Researcher: The target is Immunity protein 50 of a polymorphic toxin system, from Chitinophaga, possibly one domain of a longer protein. Immunity proteins protect bacteria from toxins, often those of their own kind.
Target sequence: MLYIDKNEGLINYLSGKYSLISSKLYRMDIYNDAKSDLIVDLYFELLYTPVNSRIKLTFTEIEEYSFYHHRSNYFYNVERLKFLRKDNFMYLSIDPYDEDQNISIEDRDFILSKNVEGYFI
The binder is a nanobody, numbered sequentially along the chain.
Starting sequence: QVQLVESGGGLVQAGGSLRLSCAVSGRISSIRIIGWFRQAPGKEREFVAGIRWSAGITYVADSAKGRFTISRDNAKNSVYLQMDSLKPEDTALYYCAAYVGPGGAIRVTASSWDYWGQGTQVTVSS

Folding the sequences together gives this model.
């Protein structure tokens, strides 16, 4: 694993060449660490990058997440994305309600946490 | 079981301001979001603004963006809607509501919200 960055630095890094738009979410891990703190790892494969095509995001200090699957939503292709900071929170939605770069109450498939770290894998 | 009591409604001239209050009681720990809805005569209830109870993250509908601000005071278990630059089309019965439901994305349709206050009237004259 190669460390990318964290929090706002990570958000800025993934707003360019390594954008998560057109990626596939292929794995989600929900588990506790040794201190029984909740951790969520999201694994993305980037479609259009020939090198470093796989990114893991690790979310800690989680406030809320909600991921919903129905079989009519067969793949986790990221067609629209919100990845932003709001106050002390990092926010990711991979199925946002709109393309406005603000949190919408109707955003789907989201995670809200105080910390997120990114890695190439 | 959550109880919600609104106050602060009244008559105000266009361009004026009002501050609505929602006192929250009962099983507060179950609340995900407190929101404000409004219902004009002959219309359905529409979402105006919401606040995540724990995180304090706010949402404001497009019709109120830049004019209305939602806030909370957790010590008083209260939520406030500051309404500035009021327009006659803001005239409505304003309701405080609580969302405690599990699962998925939060819906702004009124039928998806679990607890409701009785409403407070806001009238904006031209």
């Amino acid at each position: 694993m190669l460390y990318i960055d964290k929090n706002e630095g990570l958000i800025n890094y993934l707003s360019g060449k390594y954008s998560l738009i057109s990626s596939k979410l292929y794995r989600m891990d929900i588990y506790n660490d040794a201190k029984s703190d909740l951790i969520v790892d999201l694994y993305f494969e980037l479609l259009y990058t020939p090198v470093n095509s796989r990114i893991k995001l690790t979310f800690t200090e989680i406030e809320e997440y909600s991921f919903y699957h129905h079989r009519s939503n067969y793949f986790y292709n990221v067609e629209r994305l919100k990845f932003l900071r709001k106050d002390n929170f990092m926010y990711l939605s991979i199925d946002p309600y709109d393309e406005d770069q603000n949190i919408s109450i109707e955003d789907r498939d989201f995670i809200l946490s105080k910390n997120v770290e990114g890695y190439f894998i | 079981q959550v109880q919600l009591v609104e106050s602060g409604g009244g008559l105000v001239q266009a361009g004026g301001s009002l501050r609505l209050s929602c006192a929250v009681s009962g099983r507060i720990s179950s609340i995900r979001i407190i929101g404000w809805f409004r219902q004009a005569p002959g219309k359905e209830r529409e979402f105006v603004a919401g606040i995540r109870w724990s995180a304090g993250i706010t949402y404001v509908a497009d019709s109120a963006k830049g004019r209305f601000t939602i806030s909370r005071d957790n010590a008083k278990n209260s939520v406030y809607l500051q309404m500035d630059s009021l327009k006659p089309e803001d005239t409505a019965l304003y309701y405080c509501a609580a969302y405690v439901g599990p699962g998925g994305a939060i819906r702004v349709t009124a039928s998806s919200w679990d607890y409701w206050g009785q409403g407070t009237q806001v009238t904006v004259s031209s």
What does the binding site look like?

Modeller: It mixes acidic and greasy surface. Target E63, E64, S66, K86, F89, F110 and L112 lie in strands; D87 and the stretches D98 to D100 and N102 to R108 lie in loops. In the starting nanobody, R32 and R52 form salt bridges with target E64, and K65 forms one with target D100. I33, F47 and I106 pack on target I105, while Y59 covers target I103, S104 and I105. Every structure and every better-or-worse verdict here is computed; no affinity has been measured.

Researcher: The first candidate carries S54R and T58A, both in CDR2. S54 hydrogen-bonds to target E63, and T58 has no steady target contact. What happens?

Modeller: This candidate is predicted to bind better, so both mutations enter the parent sequence. R54 now packs on target E63 and forms a salt bridge with it, while A58 still touches nothing steadily. The likely reason is the new positive charge beside an acid, though the two mutations are not tested apart.

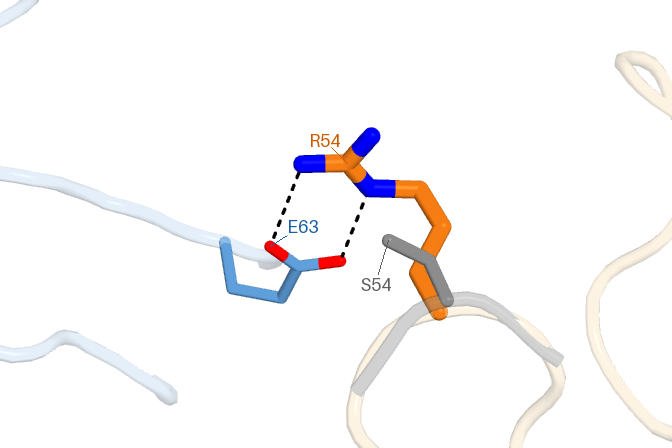
S54R beside target E63, with the old side chain gray, the new one orange and the target blue. Here and below, any dashes link polar atoms that lie close in one sampled model; the text follows the consensus of the predictions, so the two can differ.

Researcher: Now R32M, R54T, A55N and G104P. R32 and R54 hold target E64 and E63 by salt bridges, A55 packs on target F89, and the backbone of G104 hydrogen-bonds to target S66.

Modeller: The group is predicted to bind far more weakly, and the parent sequence stands. No trustworthy placement emerges, so there are no new contacts to read. M32 and T54 are both uncharged, which probably leaves two target acids unpaired.

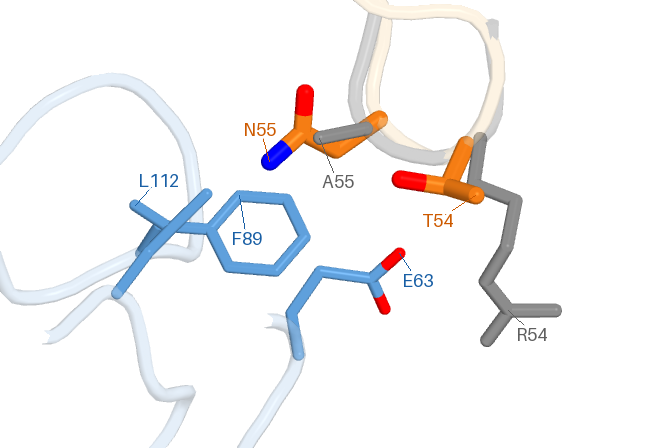
A55N and R54T, laid onto the earlier design's pose, near target E63, F89 and L112.

Researcher: The next candidate pairs G104S with W113I, both in CDR3. G104 has that backbone hydrogen bond to target S66; W113 only grazes target I105.

Modeller: The pair is predicted to impair binding severely and is dropped. The model cannot place the nanobody reliably. Serine adds a side chain where glycine has none, which may disturb the contact at target S66, but the loss of the W113 ring could matter too.

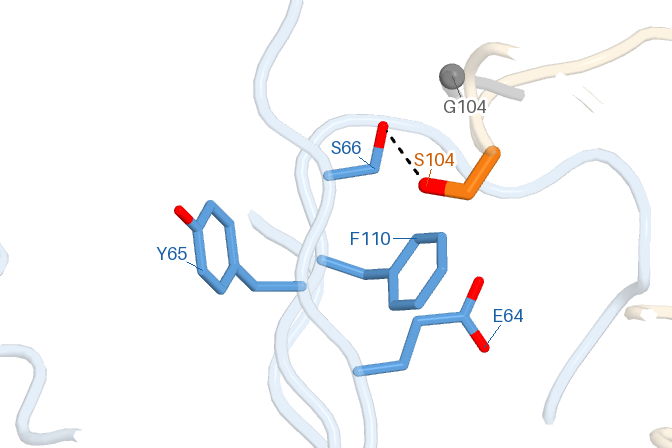
G104S near target E64, Y65, S66 and F110.

Researcher: What about R32K, I33W, R54Q and I57F? R32 and R54 pair with target E64 and E63, I33 packs on target I105, and I57 packs on target K86, I103 and L112.

Modeller: It is predicted to bind much worse, so the parent sequence is unchanged. The interface is not resolved with any confidence. K32 keeps its positive charge, but Q54 does not, so a lost pairing with target E63 is one plausible cause among four mutations.

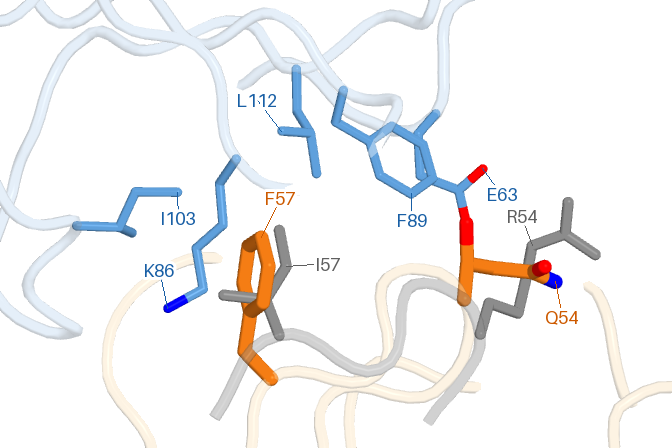
I57F and R54Q near target E63, K86, F89, I103 and L112.

Researcher: This candidate has four CDR2 mutations: R52T, R54K, A55L and I57V. R52 and R54 form salt bridges with target E64 and E63, A55 packs on target F89, and I57 packs on target K86, I103 and L112.

Modeller: Binding is predicted to be far weaker, and nothing is carried forward. Again the pose is too uncertain to interpret. K54 remains positive and V57 remains greasy, so the uncharged T52 is the likeliest weak point, facing target E64 without a charge.

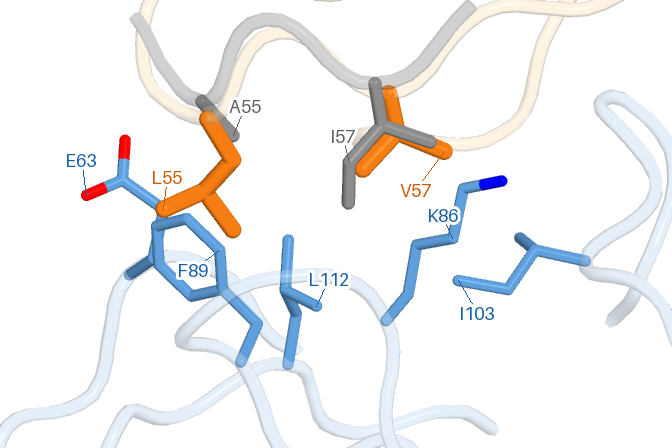
I57V and A55L, laid onto the earlier design's pose, near target E63, K86, F89, I103 and L112.

Researcher: Next come R52V, G104S, I106R and V108I. R52 pairs with target E64, the backbone of G104 hydrogen-bonds to target S66, I106 packs on target I105, and V108 packs on target I105 and E106.

Modeller: The predictions put this far behind the parent sequence, which stays as it is; the candidate is predicted to bind much more weakly. Its new contacts cannot be trusted. V52 gives up a charge near an acid while R106 brings one to a greasy contact, a probable double mismatch.

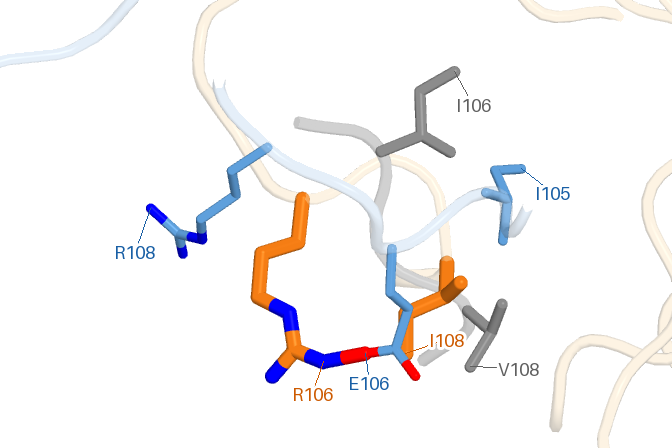
I106R and V108I near target I105, E106 and R108.

Researcher: A smaller change follows: R52N with I57L. R52 has its salt bridge to target E64; I57 packs on target K86, I103 and L112.

Modeller: It is predicted to bind far worse, and the parent sequence holds. No dependable interface forms in the model. Leucine is about as greasy as isoleucine, so the missing charge at position 52 looks the likelier cause, though the shape change at 57 is not excluded.

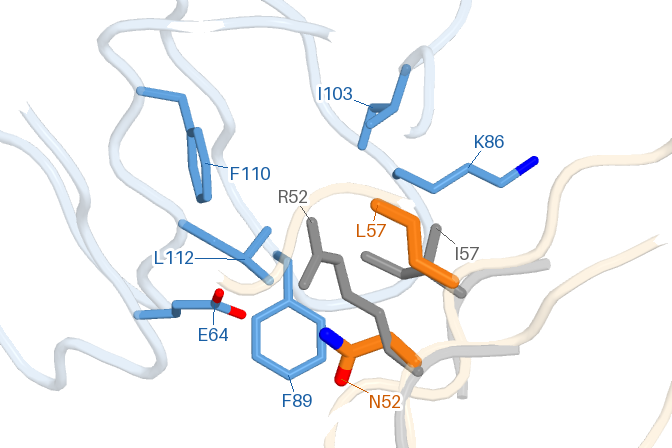
I57L and R52N, laid onto the earlier design's pose, near target E64, K86, F89, I103, F110 and L112.

Researcher: And R52S with G103T? R52 forms the salt bridge with target E64, while G103 makes only slight contact with target S66.

Modeller: This pair, too, is predicted to impair binding badly, and it is set aside. The model gives no clear position for either new side chain. Serine is polar but uncharged, so it probably cannot replace arginine opposite target E64.

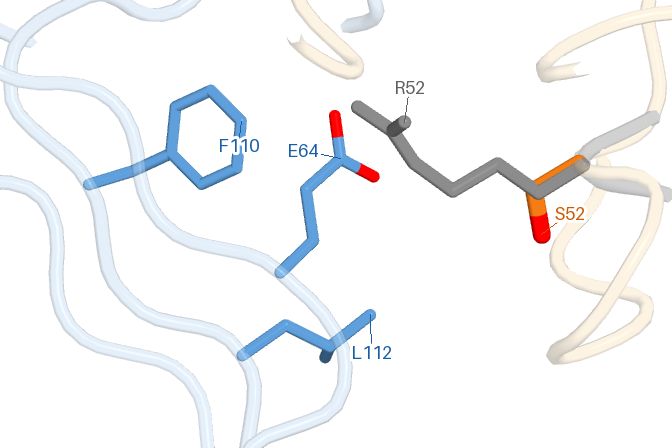
R52S, laid onto the earlier design's pose, near target E64, F110 and L112.

Researcher: Here the mutations are R52K, Y59H, R107K and V108A. R52 pairs with target E64, Y59 packs on target I103, S104 and I105, R107 just reaches target E106, and V108 packs on target I105 and E106.

Modeller: The candidate is predicted to bind much more weakly, so the parent sequence remains. Its placement is unreliable. Both lysines keep a positive charge, so charge alone does not explain the result; the smaller, more polar ring of H59 may cover the greasy target residues less well.

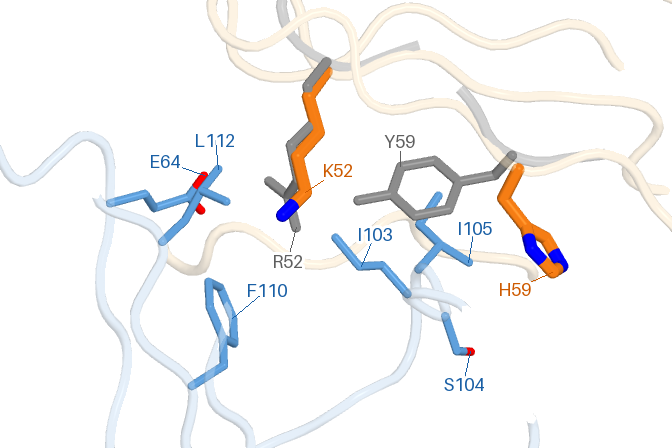
R52K and Y59H, laid onto the earlier design's pose, near target E64, I103, S104, I105, F110 and L112.

Researcher: Now I33N, A55G, Y59I and G104I. I33 packs on target I105, A55 on target F89, and Y59 on target I103, S104 and I105; the backbone of G104 hydrogen-bonds to target S66.

Modeller: Predicted binding falls a long way, and all four are discarded. There is no settled pose to examine. N33 puts a polar group against greasy target I105, a likely contributor, but the predictions cannot separate it from the other three.

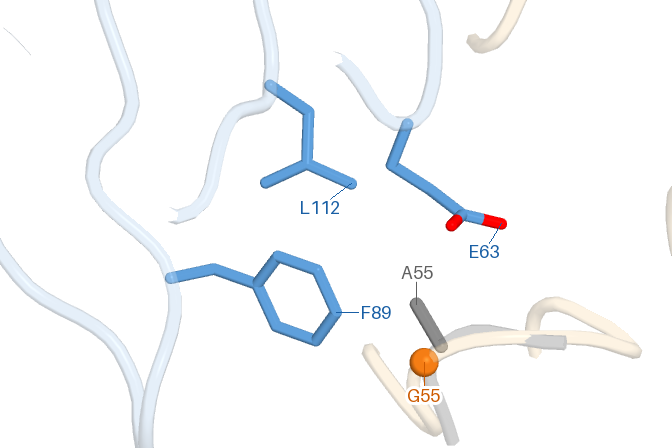
A55G, laid onto the earlier design's pose, near target E63, F89 and L112.

Researcher: The next candidate combines A55I, A105P, I106V and V108A. A55 packs on target F89, A105 on target R108, I106 on target I105, and V108 on target I105 and E106.

Modeller: It is predicted to bind more tightly, and all four mutations join the parent sequence. I55 packs on target E63 and F89, P105 moves to target S66 and F110, and V106 stays on target I105. A108 now makes a backbone hydrogen bond to target E106. I33 loses its packing on target I105, yet R52 gains target L112 and I57 gains target F89. Larger greasy surface at 55 probably helps, but the four are not tested separately.

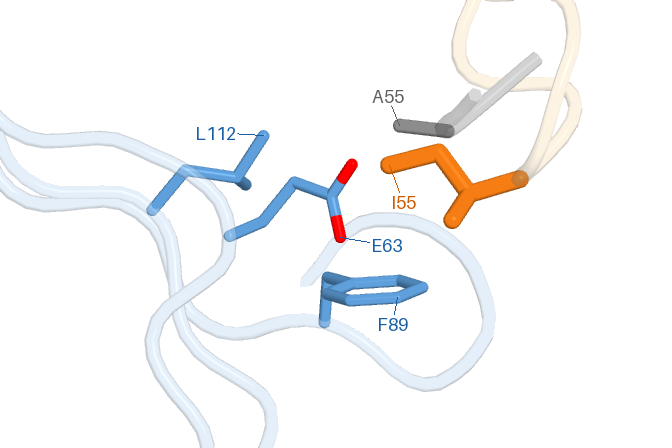
A55I near target E63, F89 and L112.

Researcher: On that parent sequence, consider R54N, I57Q, R107K and A108S. R54 pairs with target E63; I57 packs on target K86, D87 and F89; the R107 side chain hydrogen-bonds to the backbone of target I105 and D107; and A108 has its backbone bond to target E106.

Modeller: The candidate is predicted to bind far worse and is not kept. The model offers no firm interface. N54 loses the charge facing target E63, and Q57 is polar where the parent sequence is greasy; either could contribute.

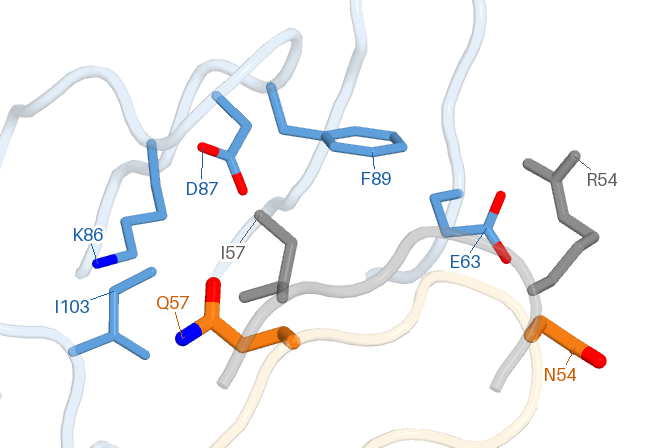
I57Q and R54N near target E63, K86, D87, F89 and I103.

Researcher: What do I55P and Y59R do? I55 packs on target E63 and F89, and Y59 on target I103, S104 and I105.

Modeller: Together they are predicted to impair binding greatly, leaving the parent sequence alone. Where the new residues sit is unclear. R59 replaces an aromatic ring with a charged chain beside greasy target residues, a probable poor match, although P55 may share the blame.

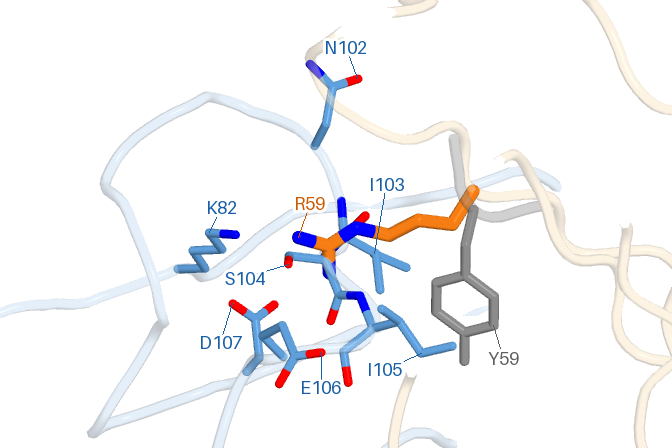
Y59R, laid onto the earlier design's pose, near target K82, N102, I103, S104, I105, E106 and D107.

Researcher: I57E and Y59L come next. I57 packs on target K86, D87 and F89; Y59 still covers target I103, S104 and I105.

Modeller: This is predicted to bind much worse, and neither mutation is retained. The pose cannot be relied on. E57 places a negative charge near target D87 and F89, which likely outweighs any attraction to target K86; L59 is greasy but lacks the aromatic ring.

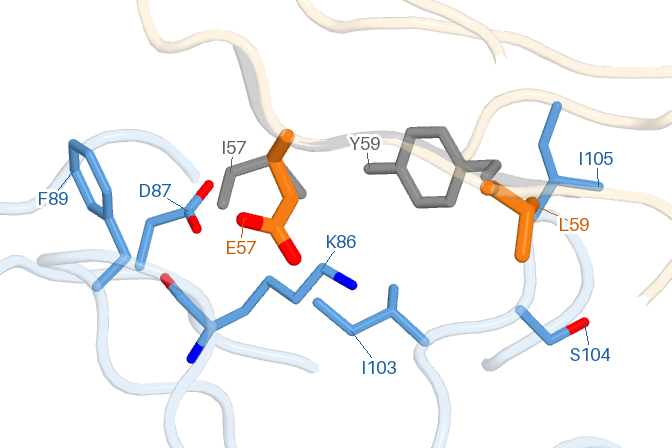
I57E and Y59L, laid onto the earlier design's pose, near target K86, D87, F89, I103, S104 and I105.

Researcher: Then R52Y, R54S, P105L and R107Y. R52 pairs with target E64 and packs on target L112, R54 pairs with target E63, P105 packs on target S66 and F110, and the R107 side chain hydrogen-bonds to the backbone of target I105 and D107.

Modeller: Predicted binding is far weaker, so the parent sequence persists. No confident contacts replace the old ones. Y52 and S54 together remove both CDR2 charges facing target E64 and E63, the most likely problem.

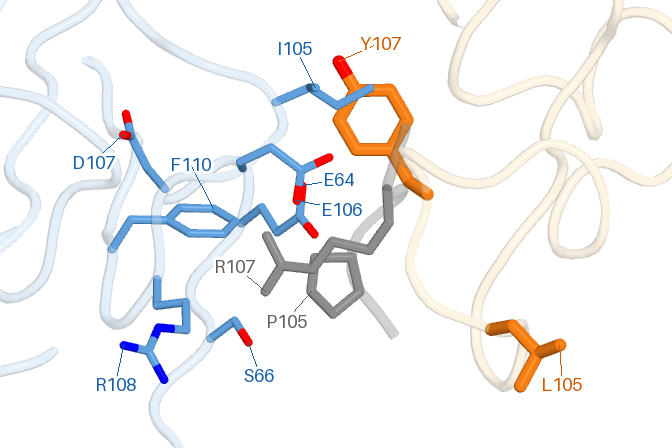
R107Y and P105L, laid onto the earlier design's pose, near target E64, S66, I105, E106, D107, R108 and F110.

Researcher: This one has I33F and V106P. I33 currently has no steady target contact, and V106 packs on target I105.

Modeller: The pair is predicted to improve binding, and both mutations are carried forward. F33 packs on target I105, while P106 barely meets it. R107 now packs on target E106 and R108, and A108 on target E106; P105 gives up target S66 but keeps F110. The larger aromatic F33 plausibly recovers the greasy contact, though P106 may also help.

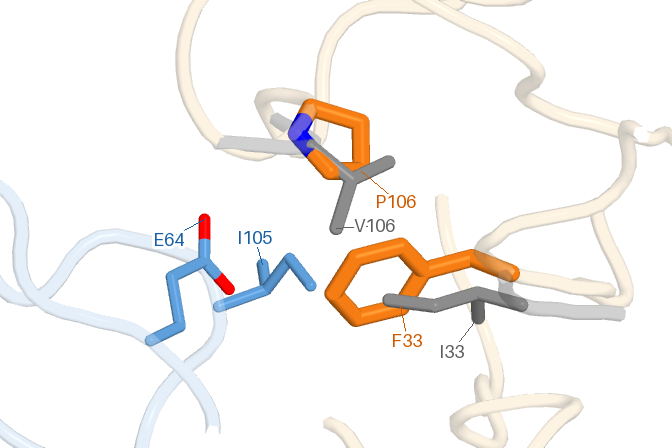
I33F and V106P near target E64 and I105.

Researcher: How about I55Y with P105R? I55 packs on target E63 and F89, and P105 on target F110.

Modeller: It is predicted to bind far more weakly, and the parent sequence is kept. The new interface is not defined. R105 swaps a compact greasy residue for a charged one near target F110, a likely mismatch, but Y55 is not tested alone.

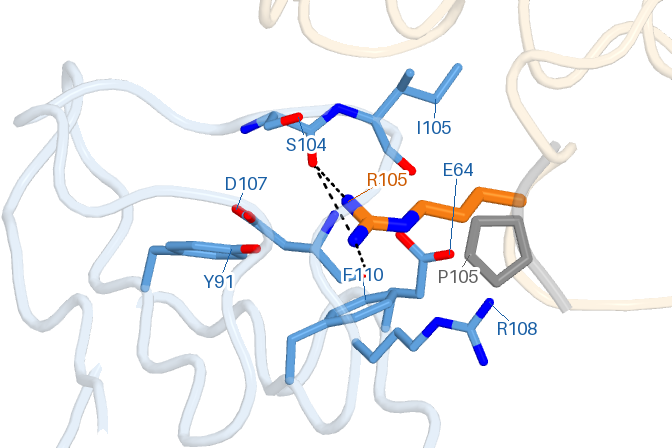
P105R near target E64, Y91, S104, I105, D107, R108 and F110.

Researcher: And I55F with Y59Q? The contacts are I55 on target E63 and F89, and Y59 on target I103, S104 and I105.

Modeller: The pair is predicted to bind much worse and is rejected. The model finds no convincing arrangement. F55 is still greasy, so the more probable fault is Q59, which is polar and has no ring to cover target I103 and I105.

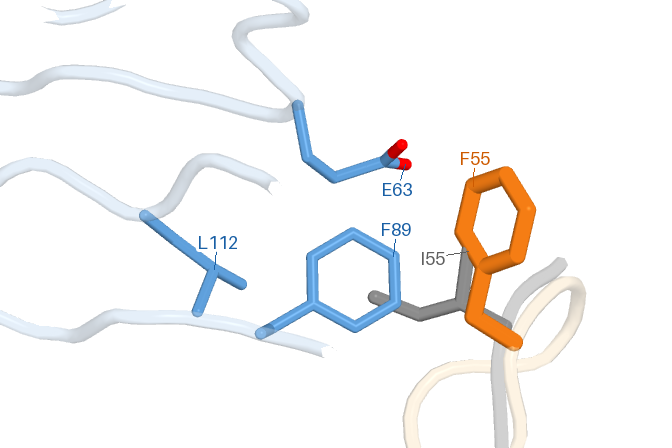
I55F, laid onto the earlier design's pose, near target E63, F89 and L112.

Researcher: Which sequence is best overall, and how does it compare with the start?

Modeller: The best is the parent sequence formed when I33F and V106P were added. It is predicted to bind far better than the start, with moderate confidence in its modelled interface.
Final sequence: QVQLVESGGGLVQAGGSLRLSCAVSGRISSIRFIGWFRQAPGKEREFVAGIRWRIGIAYVADSAKGRFTISRDNAKNSVYLQMDSLKPEDTALYYCAAYVGPGGPPRATASSWDYWGQGTQVTVSS

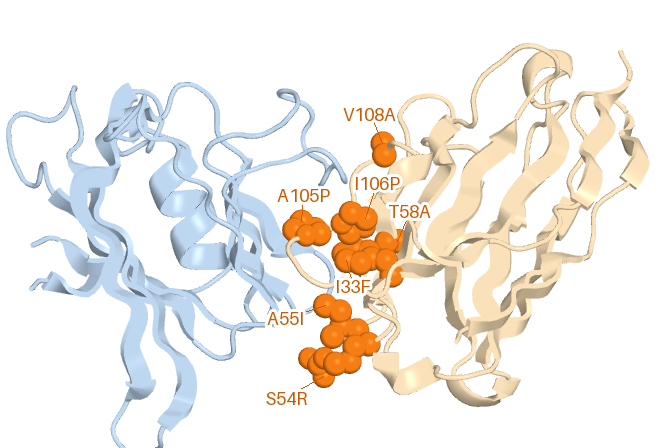
The whole final complex, with the target pale blue, the binder pale orange and the changed side chains as orange spheres.

Researcher: What does this target want from a binder?

Modeller: The predictions favor arginine at 32, 52 and 54, facing target E64 and E63. Every candidate that changes 52 fares far worse, whether the replacement is uncharged or lysine, though always with other mutations. Lysine at 32 or 54 also appears only in failing groups, so its own effect is unknown.

Around the charges, the site favors greasy side chains: phenylalanine at 33 and 47 against target I105, and isoleucine at 55 and 57 around target F89. Polar or charged replacements at 33 and 57 appear only in failing groups. Tyrosine at 59 looks valuable over target I103 to I105, since none of its six replacements survives, but each has company.

In CDR3, keep glycine at 104, and favor proline at 105 against target F110 and alanine at 108 beside target E106. K65 pairs with target D100 and is never varied. Avoid stripping positive charge from the acidic patch or placing polar groups on the greasy one. One untested concern remains: binder D62 sits near target D98 and D100, where like charges should repel.